Student: What is the target, and where is its binding site?

Tutor: It is RimI, the ribosomal protein S18 acetylase from Sphingomonadales, possibly just one domain of it. The site spans helices and neighbouring loops, mixing nonpolar patches with a few charged side chains. Every structure and outcome we discuss is computed, not measured.

Student: Here is the target sequence: MSEDIIIRPLARCDLPAALTIQSEVYPSFLVEPPDAFASRLGVSPQFCLAAVLDGELAGYLLAHGWPRQSPPPVGAILSPSARNEVLLIHDLAVGANGRGLDLGRRLVNRAFELAAQQKLDRAELIAVEGAAAYWRSLGFAAAEISAELEAKVAAYGSQACWMTQTIPSPAID

And here is the starting design, a 76-residue minibinder: GEYKITVFPFEDENGDDYYLIFVYDVDDPKSYEILGADEDEAIKTKEEAAEAVKELLKEYPDAEINLYNIENLDLR

The predicted pose of the binder on its target:
């Protein structure tokens, strides 16, 4: 089945639709306030992506360059970091109108392409609400972590799991 | 509930400033407004942002105002 899917940068005009999708996908304690959500566009706008289906936002990814093993608290308003050691994937959400079209994989693949161009070789995330199996299907693996990081991860829920993956290097010309 | 107004500066792809202004119920962040997201109603200067906040304060007079990376805003 062929779909008219566009992956592009998330724009400020997408924010209302993206916030609606966030509310549909995440439990309330993980829903970012609108200013915290938007702050990520200011950190690494190139890694904030929209999946658009037939002119409507169908999913999004929020990611940014970040220090290793330093997930921000839920609801934090972020500022750019001088230390971009990894690609931190904060949010991946696919709305009902985008289900069954592999949009999550498309969004992550595009983010990895962009991150590789900027010489990032690792991605980190917190898999929430039992999503670890989904992230494993995309190549992420659970990692052993310090007690300090474990406490930060636990703030994302009792099933939250720290996962990482190698970002492939681009072909050398 | 308790309302919060945040004024947040950004740069567009040309390096030009714009502002987003958020107002939401702290106890129910799904109840929100965003000003400046539409290109037709873009907020491009601190003066324009101040005018938008003054209008919001008519509706949300007790809102907590947070200025992100902005020293001050003239709300007289």
């Amino acid at each position: 089945m062929s779909e008219d899917i566009i992956i592009r940068p998330l724009a400020r005009c997408d924010l209302p639709a993206a916030l609606t999708i966030q509310s549909e996908v995440y439990p309330s304690f993980l829903v970012e306030p609108p200013d915290a959500f938007a702050s990520r566009l200011g950190v690494s706008p190139q890694f904030c992506l929209a999946a658009v289906l037939d002119g409507e936002l169908a999913g999004y990814l929020l990611a940014h360059g970040w220090p290793r093993q330093s997930p921000p608290p839920v609801g934090a308003i972020l500022s750019p970091s001088a230390r971009n050691e990894v690609l931190l994937i904060h949010d991946l959400a696919v709305g009902a109108n985008g289900r069954g079209l592999d949009l999550g994989r498309r969004l992550v693949n595009r983010a990895f392409e962009l991150a590789a161009q900027q010489k990032l070789d690792r991605a980190e995330l917190i898999a929430v609400e039992g999503a670890a199996a989904y992230w494993r299907s995309l190549g992420f693996a659970a990692a052993e972590i310090s007690a300090e990081l474990e406490a930060k991860v636990a703030a994302y829920g009792s099933q939250a799991c720290w996962m990482t993956q190698t970002i492939p290097s681009p072909a050398i010309d | 509930g308790e309302y919060k107004i945040t004024v947040f500066p950004f740069e567009d792809e040309n390096g030009d400033d714009y502002y987003l202004i958020f107002v939401y119920d702290v106890d129910d962040p799904k109840s929100y407004e965003i000003l400046g997201a539409d290109e037709d109603e873009a907020i491009k200067t601190k003066e324009e942002a101040a005018e938008a906040v003054k209008e919001l304060l008519k509706e949300y007079p007790d809102a907590e105002i947070n200025l992100y990376n902005i020293e001050n805003l003239d709300l007289r």

How do they meet?

Tutor: Mostly through the binder's strands. Its Phe8, Phe10, Phe22, Tyr24 and Tyr32 cover the target around Pro34 and Ala38, while its Lys4, Thr6 and Tyr24 make polar contacts with target Asp35. Mutations are always in the binder, and each variant is built from and compared with the best design so far.

Student: Take lysine 4 to asparagine with alanine 37 to glutamine. Lys4 forms a salt bridge with target Asp35, and Ala37, in a loop, grazes target Arg12 and Cys13.

Tutor: This variant ranks far lower. Gln37 reaches target Pro16, but Asn4 has no lasting contact, and binder Phe8 leaves target Ile77. The lost charge pair may contribute.

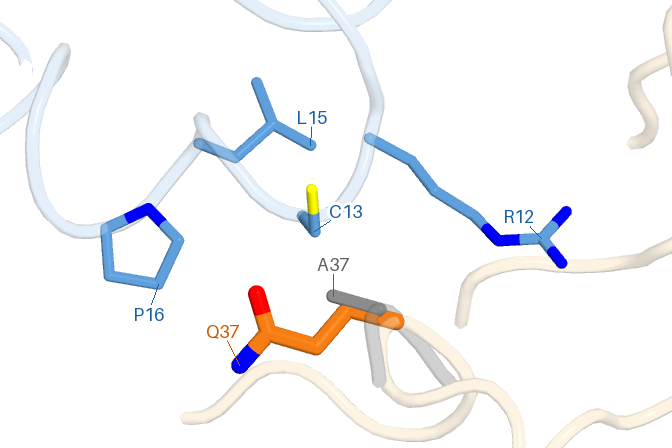
Alanine 37 to glutamine near target Arg12, Cys13 and Pro16, with the old side chain gray, the new one orange and target residues blue. Dashes in these pictures mark polar contacts in a single prediction; the discussion ignores those that don't recur across predictions.

Student: What about lysine 30 to arginine with alanine 37 to valine? Lys30, also in a loop, touches target Ser23.

Tutor: Predicted affinity increases, and both mutations are kept. Arg30 adds target Ser28, Val31 and a hydrogen bond to the Tyr26 backbone, while Val37 rests against target Cys13 and Pro16. Arginine's broad tip and valine's extra nonpolar bulk could each help.

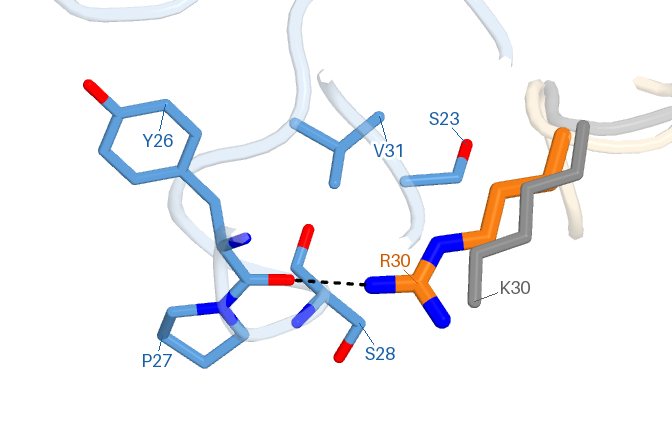
Lysine 30 to arginine beside target Ser23, Tyr26, Ser28 and Val31.

Student: Next are leucine 20 to arginine, arginine 30 to phenylalanine and tyrosine 68 to phenylalanine. Leu20 brushes target Arg12 and Leu15, Arg30 has those new contacts, and Tyr68 touches target Ile77.

Tutor: It is predicted to bind far worse, with no reliable placement on the target. Phenylalanine cannot make Arg30's hydrogen bond, and Arg20 might repel target Arg12.

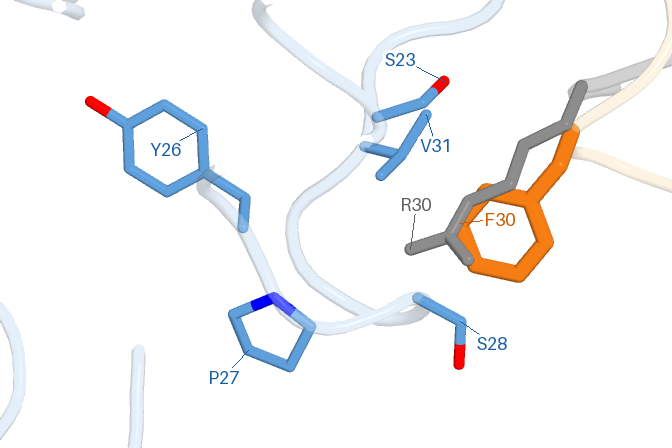
Arginine 30 to phenylalanine, overlaid on the earlier pose near target Ser23, Tyr26 and Val31.

Student: And arginine 30 to lysine, tyrosine 32 to aspartate and glycine 36 to glutamate? Arg30 bonds to target Tyr26, Tyr32 lies on target Leu19 and Pro34 and bonds to the Pro16 backbone, and Gly36 skims target Arg12.

Tutor: It ranks far worse, and its position is uncertain. The starting design accommodates Lys30, so suspicion falls on the other mutations, particularly a charge replacing a ring on a nonpolar patch.

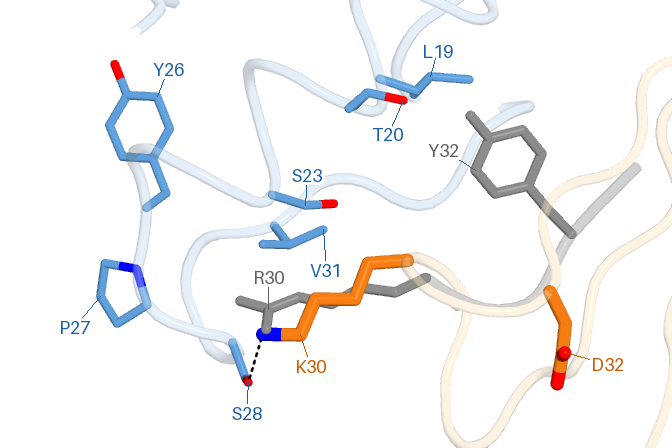
Arginine 30 to lysine and tyrosine 32 to aspartate near target Leu19, Ser23 and Val31.

Student: Consider tyrosine 32 to phenylalanine with tyrosine 68 to phenylalanine. The first covers target Leu19 and Pro34, and the second Ile77.

Tutor: The ranking is about the same, so the tyrosines stay. Both rings keep those contacts, and Phe32 touches target Pro16 without the hydrogen bond. The hydroxyls appear dispensable.

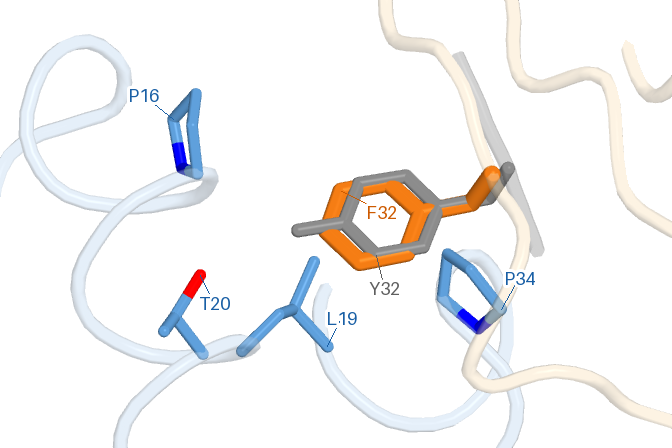
Tyrosine 32 to phenylalanine beside target Pro16, Leu19 and Pro34.

Student: How about proline 9 to arginine with alanine 42 to glutamate? Pro9 has no persistent target contact, and Ala42, in a loop, only just reaches target Arg12.

Tutor: This is expected to be a stronger binder and becomes the best design so far. Glu42 forms a salt bridge with target Arg12, a plausible gain. Arg9 makes no steady contact, though removing proline from a strand could help too.

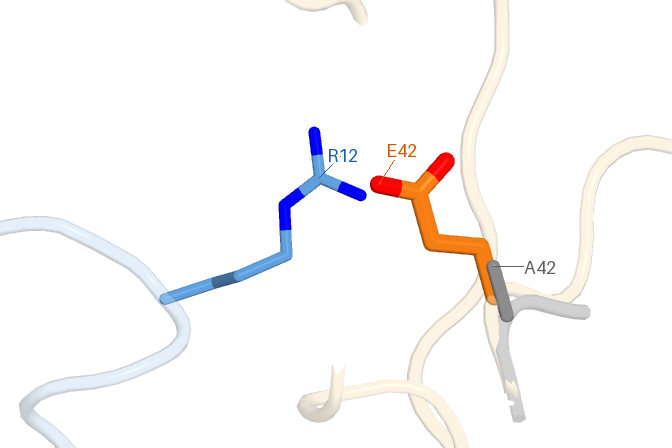
Alanine 42 to glutamate beside target Arg12.

Student: Now phenylalanine 10 to glutamate with phenylalanine 22 to histidine. Phe10 touches target Gly42, and Phe22 covers target Pro34, Asp35 and Ala38.

Tutor: Predicted affinity decreases sharply, and no dependable pose emerges. Both replacements are more polar and probably suit this largely nonpolar surface poorly.

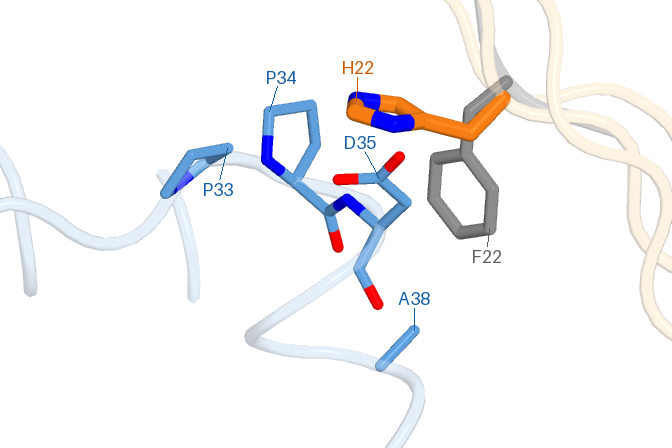
Phenylalanine 22 to histidine, overlaid on the earlier pose near target Pro34, Asp35 and Ala38.

Student: What of phenylalanine 8 to histidine with isoleucine 34 to methionine? Phe8 meets target Asp35, Ser39 and Ile77, and binder Ile34 meets target Pro16.

Tutor: The variant ranks much lower. Met34 adds target Leu15, but His8 loses target Ser39, and binder Lys4 loses its salt bridge. A smaller, more polar ring may fit less well.

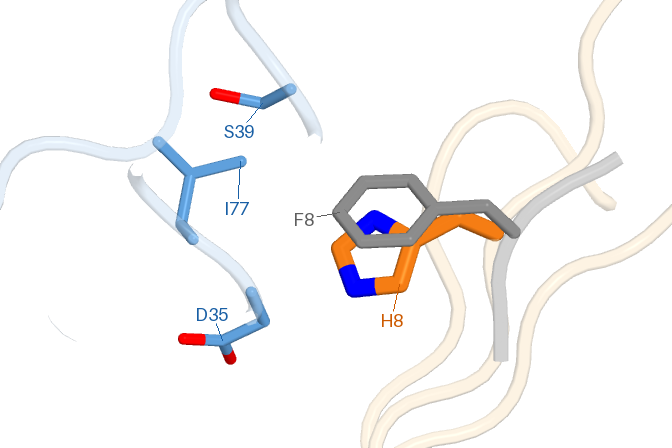
Phenylalanine 8 to histidine beside target Asp35, Ser39 and Ile77.

Student: Then tyrosine 18 to glutamine, phenylalanine 22 to glutamate and arginine 30 to glutamine? They currently touch target Arg12, the Pro34 patch and Ser23, respectively.

Tutor: It is expected to be a far weaker binder, and how it would sit is unclear. Two rings disappear, and Glu22 would put negative charge near target Asp35, a likely penalty.

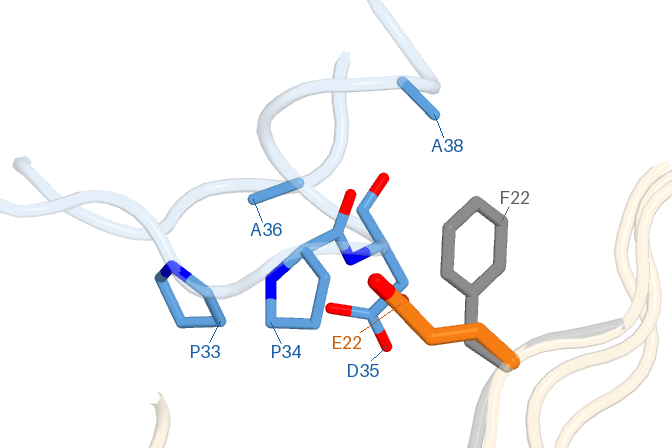
Phenylalanine 22 to glutamate, overlaid on the earlier pose near target Pro34, Asp35 and Ala38.

Student: Suppose we take tyrosine 24 to phenylalanine, arginine 30 to tyrosine and glycine 36 to serine. Tyr24 lies along target Pro33 and Pro34 and hydrogen-bonds to Asp35. Arg30 touches target Ser23, and Gly36 grazes target Arg12.

Tutor: That ranks far worse, without a trustworthy pose. Phe24 lacks the hydroxyl for bonding to target Asp35, although either other mutation could be responsible.

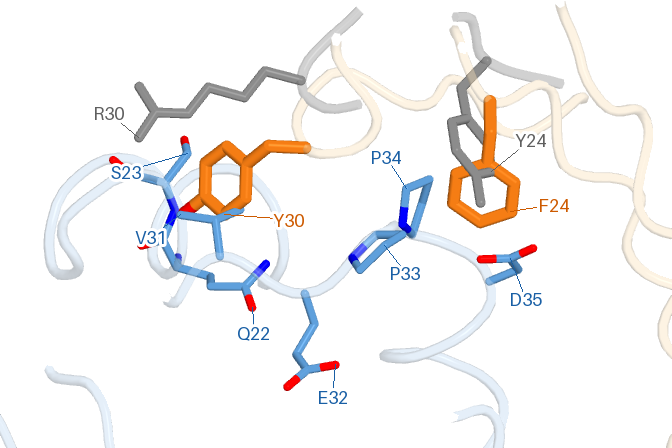
Tyrosine 24 to phenylalanine and arginine 30 to tyrosine, overlaid on the earlier pose near target Ser23, Pro33 and Asp35.

Student: And phenylalanine 22 to tyrosine with tyrosine 32 to aspartate? Both rings touch target Pro34, with Phe22 also on Asp35 and Ala38, and Tyr32 on Leu19.

Tutor: It is predicted to bind much worse, and its placement is unresolved. Asp32 again seems ill suited to nonpolar neighbours, but the added hydroxyl at 22 may also interfere.

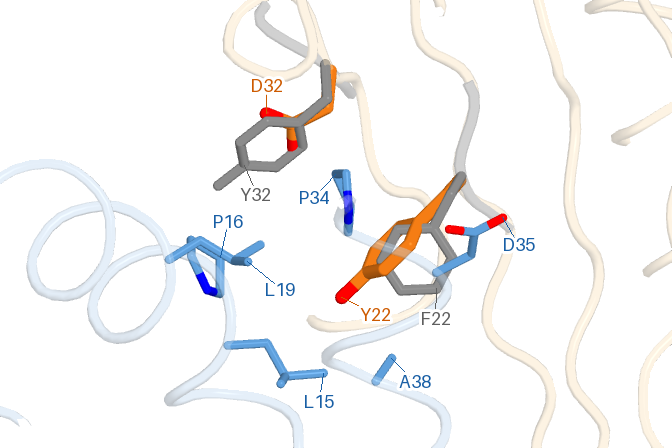
Phenylalanine 22 to tyrosine and tyrosine 32 to aspartate near target Leu19, Pro34 and Ala38.

Student: What about tyrosine 32 to leucine with glycine 36 to glutamate? Tyr32 spans target Leu19 and Pro34, and Gly36 lightly touches target Arg12.

Tutor: Predicted affinity decreases greatly. Glu36 gains a salt bridge with target Arg12, but Leu32 loses target Leu19, and binder Phe8 slips off target Ser39 and Ile77. Leucine may be too short, or the loop may need glycine's flexibility.

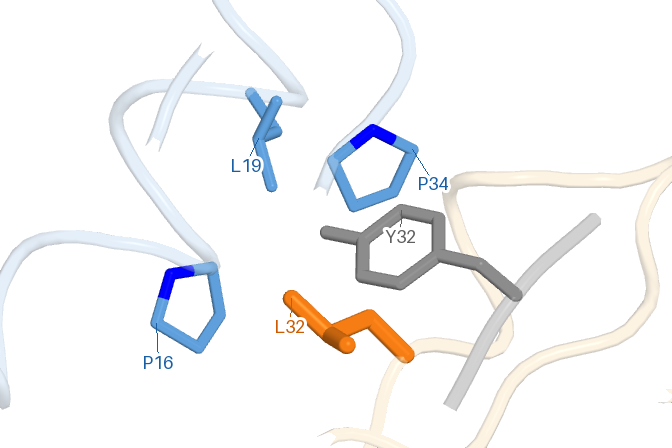
Tyrosine 32 to leucine near target Pro16, Leu19 and Pro34.

Student: Take tyrosine 18 to valine, tyrosine 24 to lysine and arginine 30 to serine. These contact target Arg12, Pro33 through Asp35, and Ser23, respectively.

Tutor: The variant ranks far lower. Lys24 pairs with target Asp35 but leaves both prolines, and binder Lys4 loses its own bridge. Val18 hardly reaches target Arg12, and Ser30 holds no steady contact. The new charge pair apparently cannot replace so much packing.

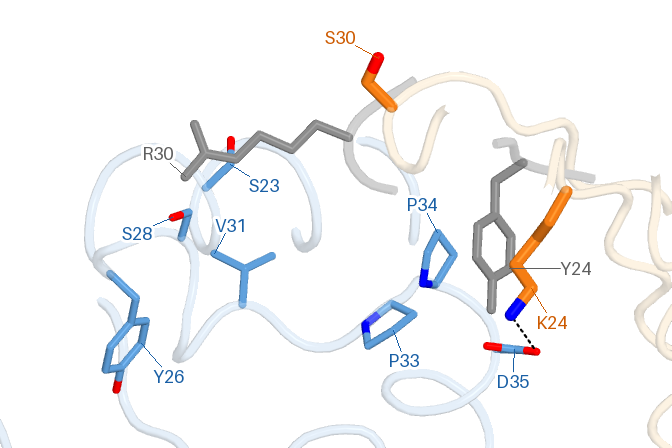
Tyrosine 24 to lysine and arginine 30 to serine near target Ser23, Pro33, Pro34 and Asp35.

Student: How about tyrosine 3 to tryptophan, proline 29 to valine and glutamate 48 to glutamine? Only Pro29, in a loop, steadily touches the target, at Pro33.

Tutor: It is predicted to bind better, and all three are carried forward. Val29 touches target Val31 as well as Pro33, binder Phe10 regains target Ala38 and Leu41, and Arg30 recovers its backbone hydrogen bond. Wider nonpolar contact may help, though Trp3 and Gln48, still without lasting contacts, could act indirectly.

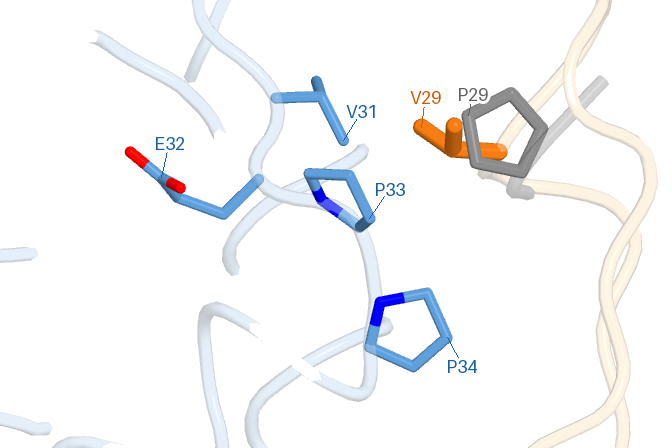
Proline 29 to valine beside target Val31 and Pro33.

Student: And threonine 6 to serine with aspartate 38 to glutamate? Thr6 touches and hydrogen-bonds to target Asp35, while binder Asp38 has no stable contact.

Tutor: It ranks worse. Ser6 keeps both interactions and Glu38 gains none, so the contacts do not explain the drop.

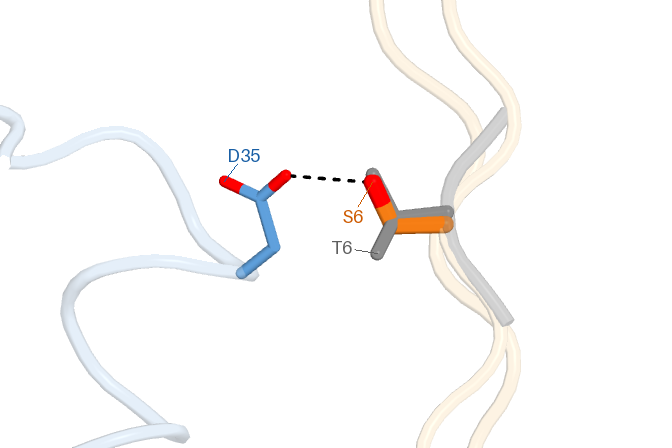
Threonine 6 to serine beside target Asp35.

Student: Which design is best overall?

Tutor: The one with Trp3, Arg9, Val29, Arg30, Val37, Glu42 and Gln48. It ranks far better than the start, with a confidently predicted interface. Its sequence is: GEWKITVFRFEDENGDDYYLIFVYDVDDVRSYEILGVDEDEEIKTKEQAAEAVKELLKEYPDAEINLYNIENLDLR

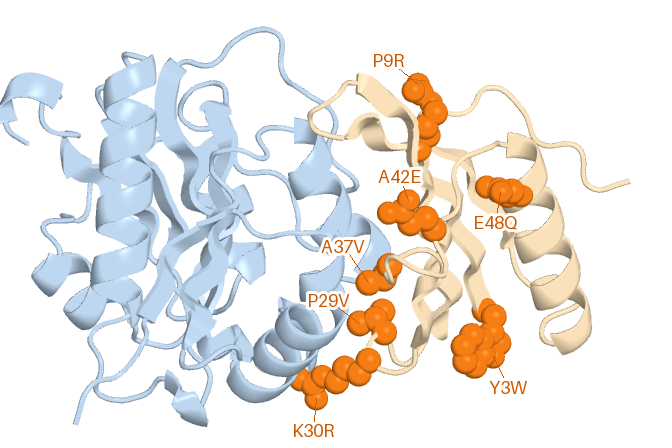
The final complex, with the target pale blue, the binder pale orange and side chains that differ from the start as orange spheres.

Student: So what does this target want?

Tutor: The predictions favor aromatic rings at binder positions 8, 10, 22 and 32, covering target Leu19, Pro34, Ala38, Leu41 and Ile77. Tyrosine or phenylalanine serves at 32 and 68. Binder Thr6 and Tyr24 supply hydrogen bonds to target Asp35, while Tyr18, Val37 and Glu42 surround target Arg12. Binder Val29 and Arg30 offer nonpolar contact and a backbone hydrogen bond to the target loop around Val31.

They disfavor replacing interface rings with small or charged side chains, even where the variant gains a salt bridge, and they suggest keeping binder Gly36. Since every variant combines mutations, these preferences for single positions remain inferences.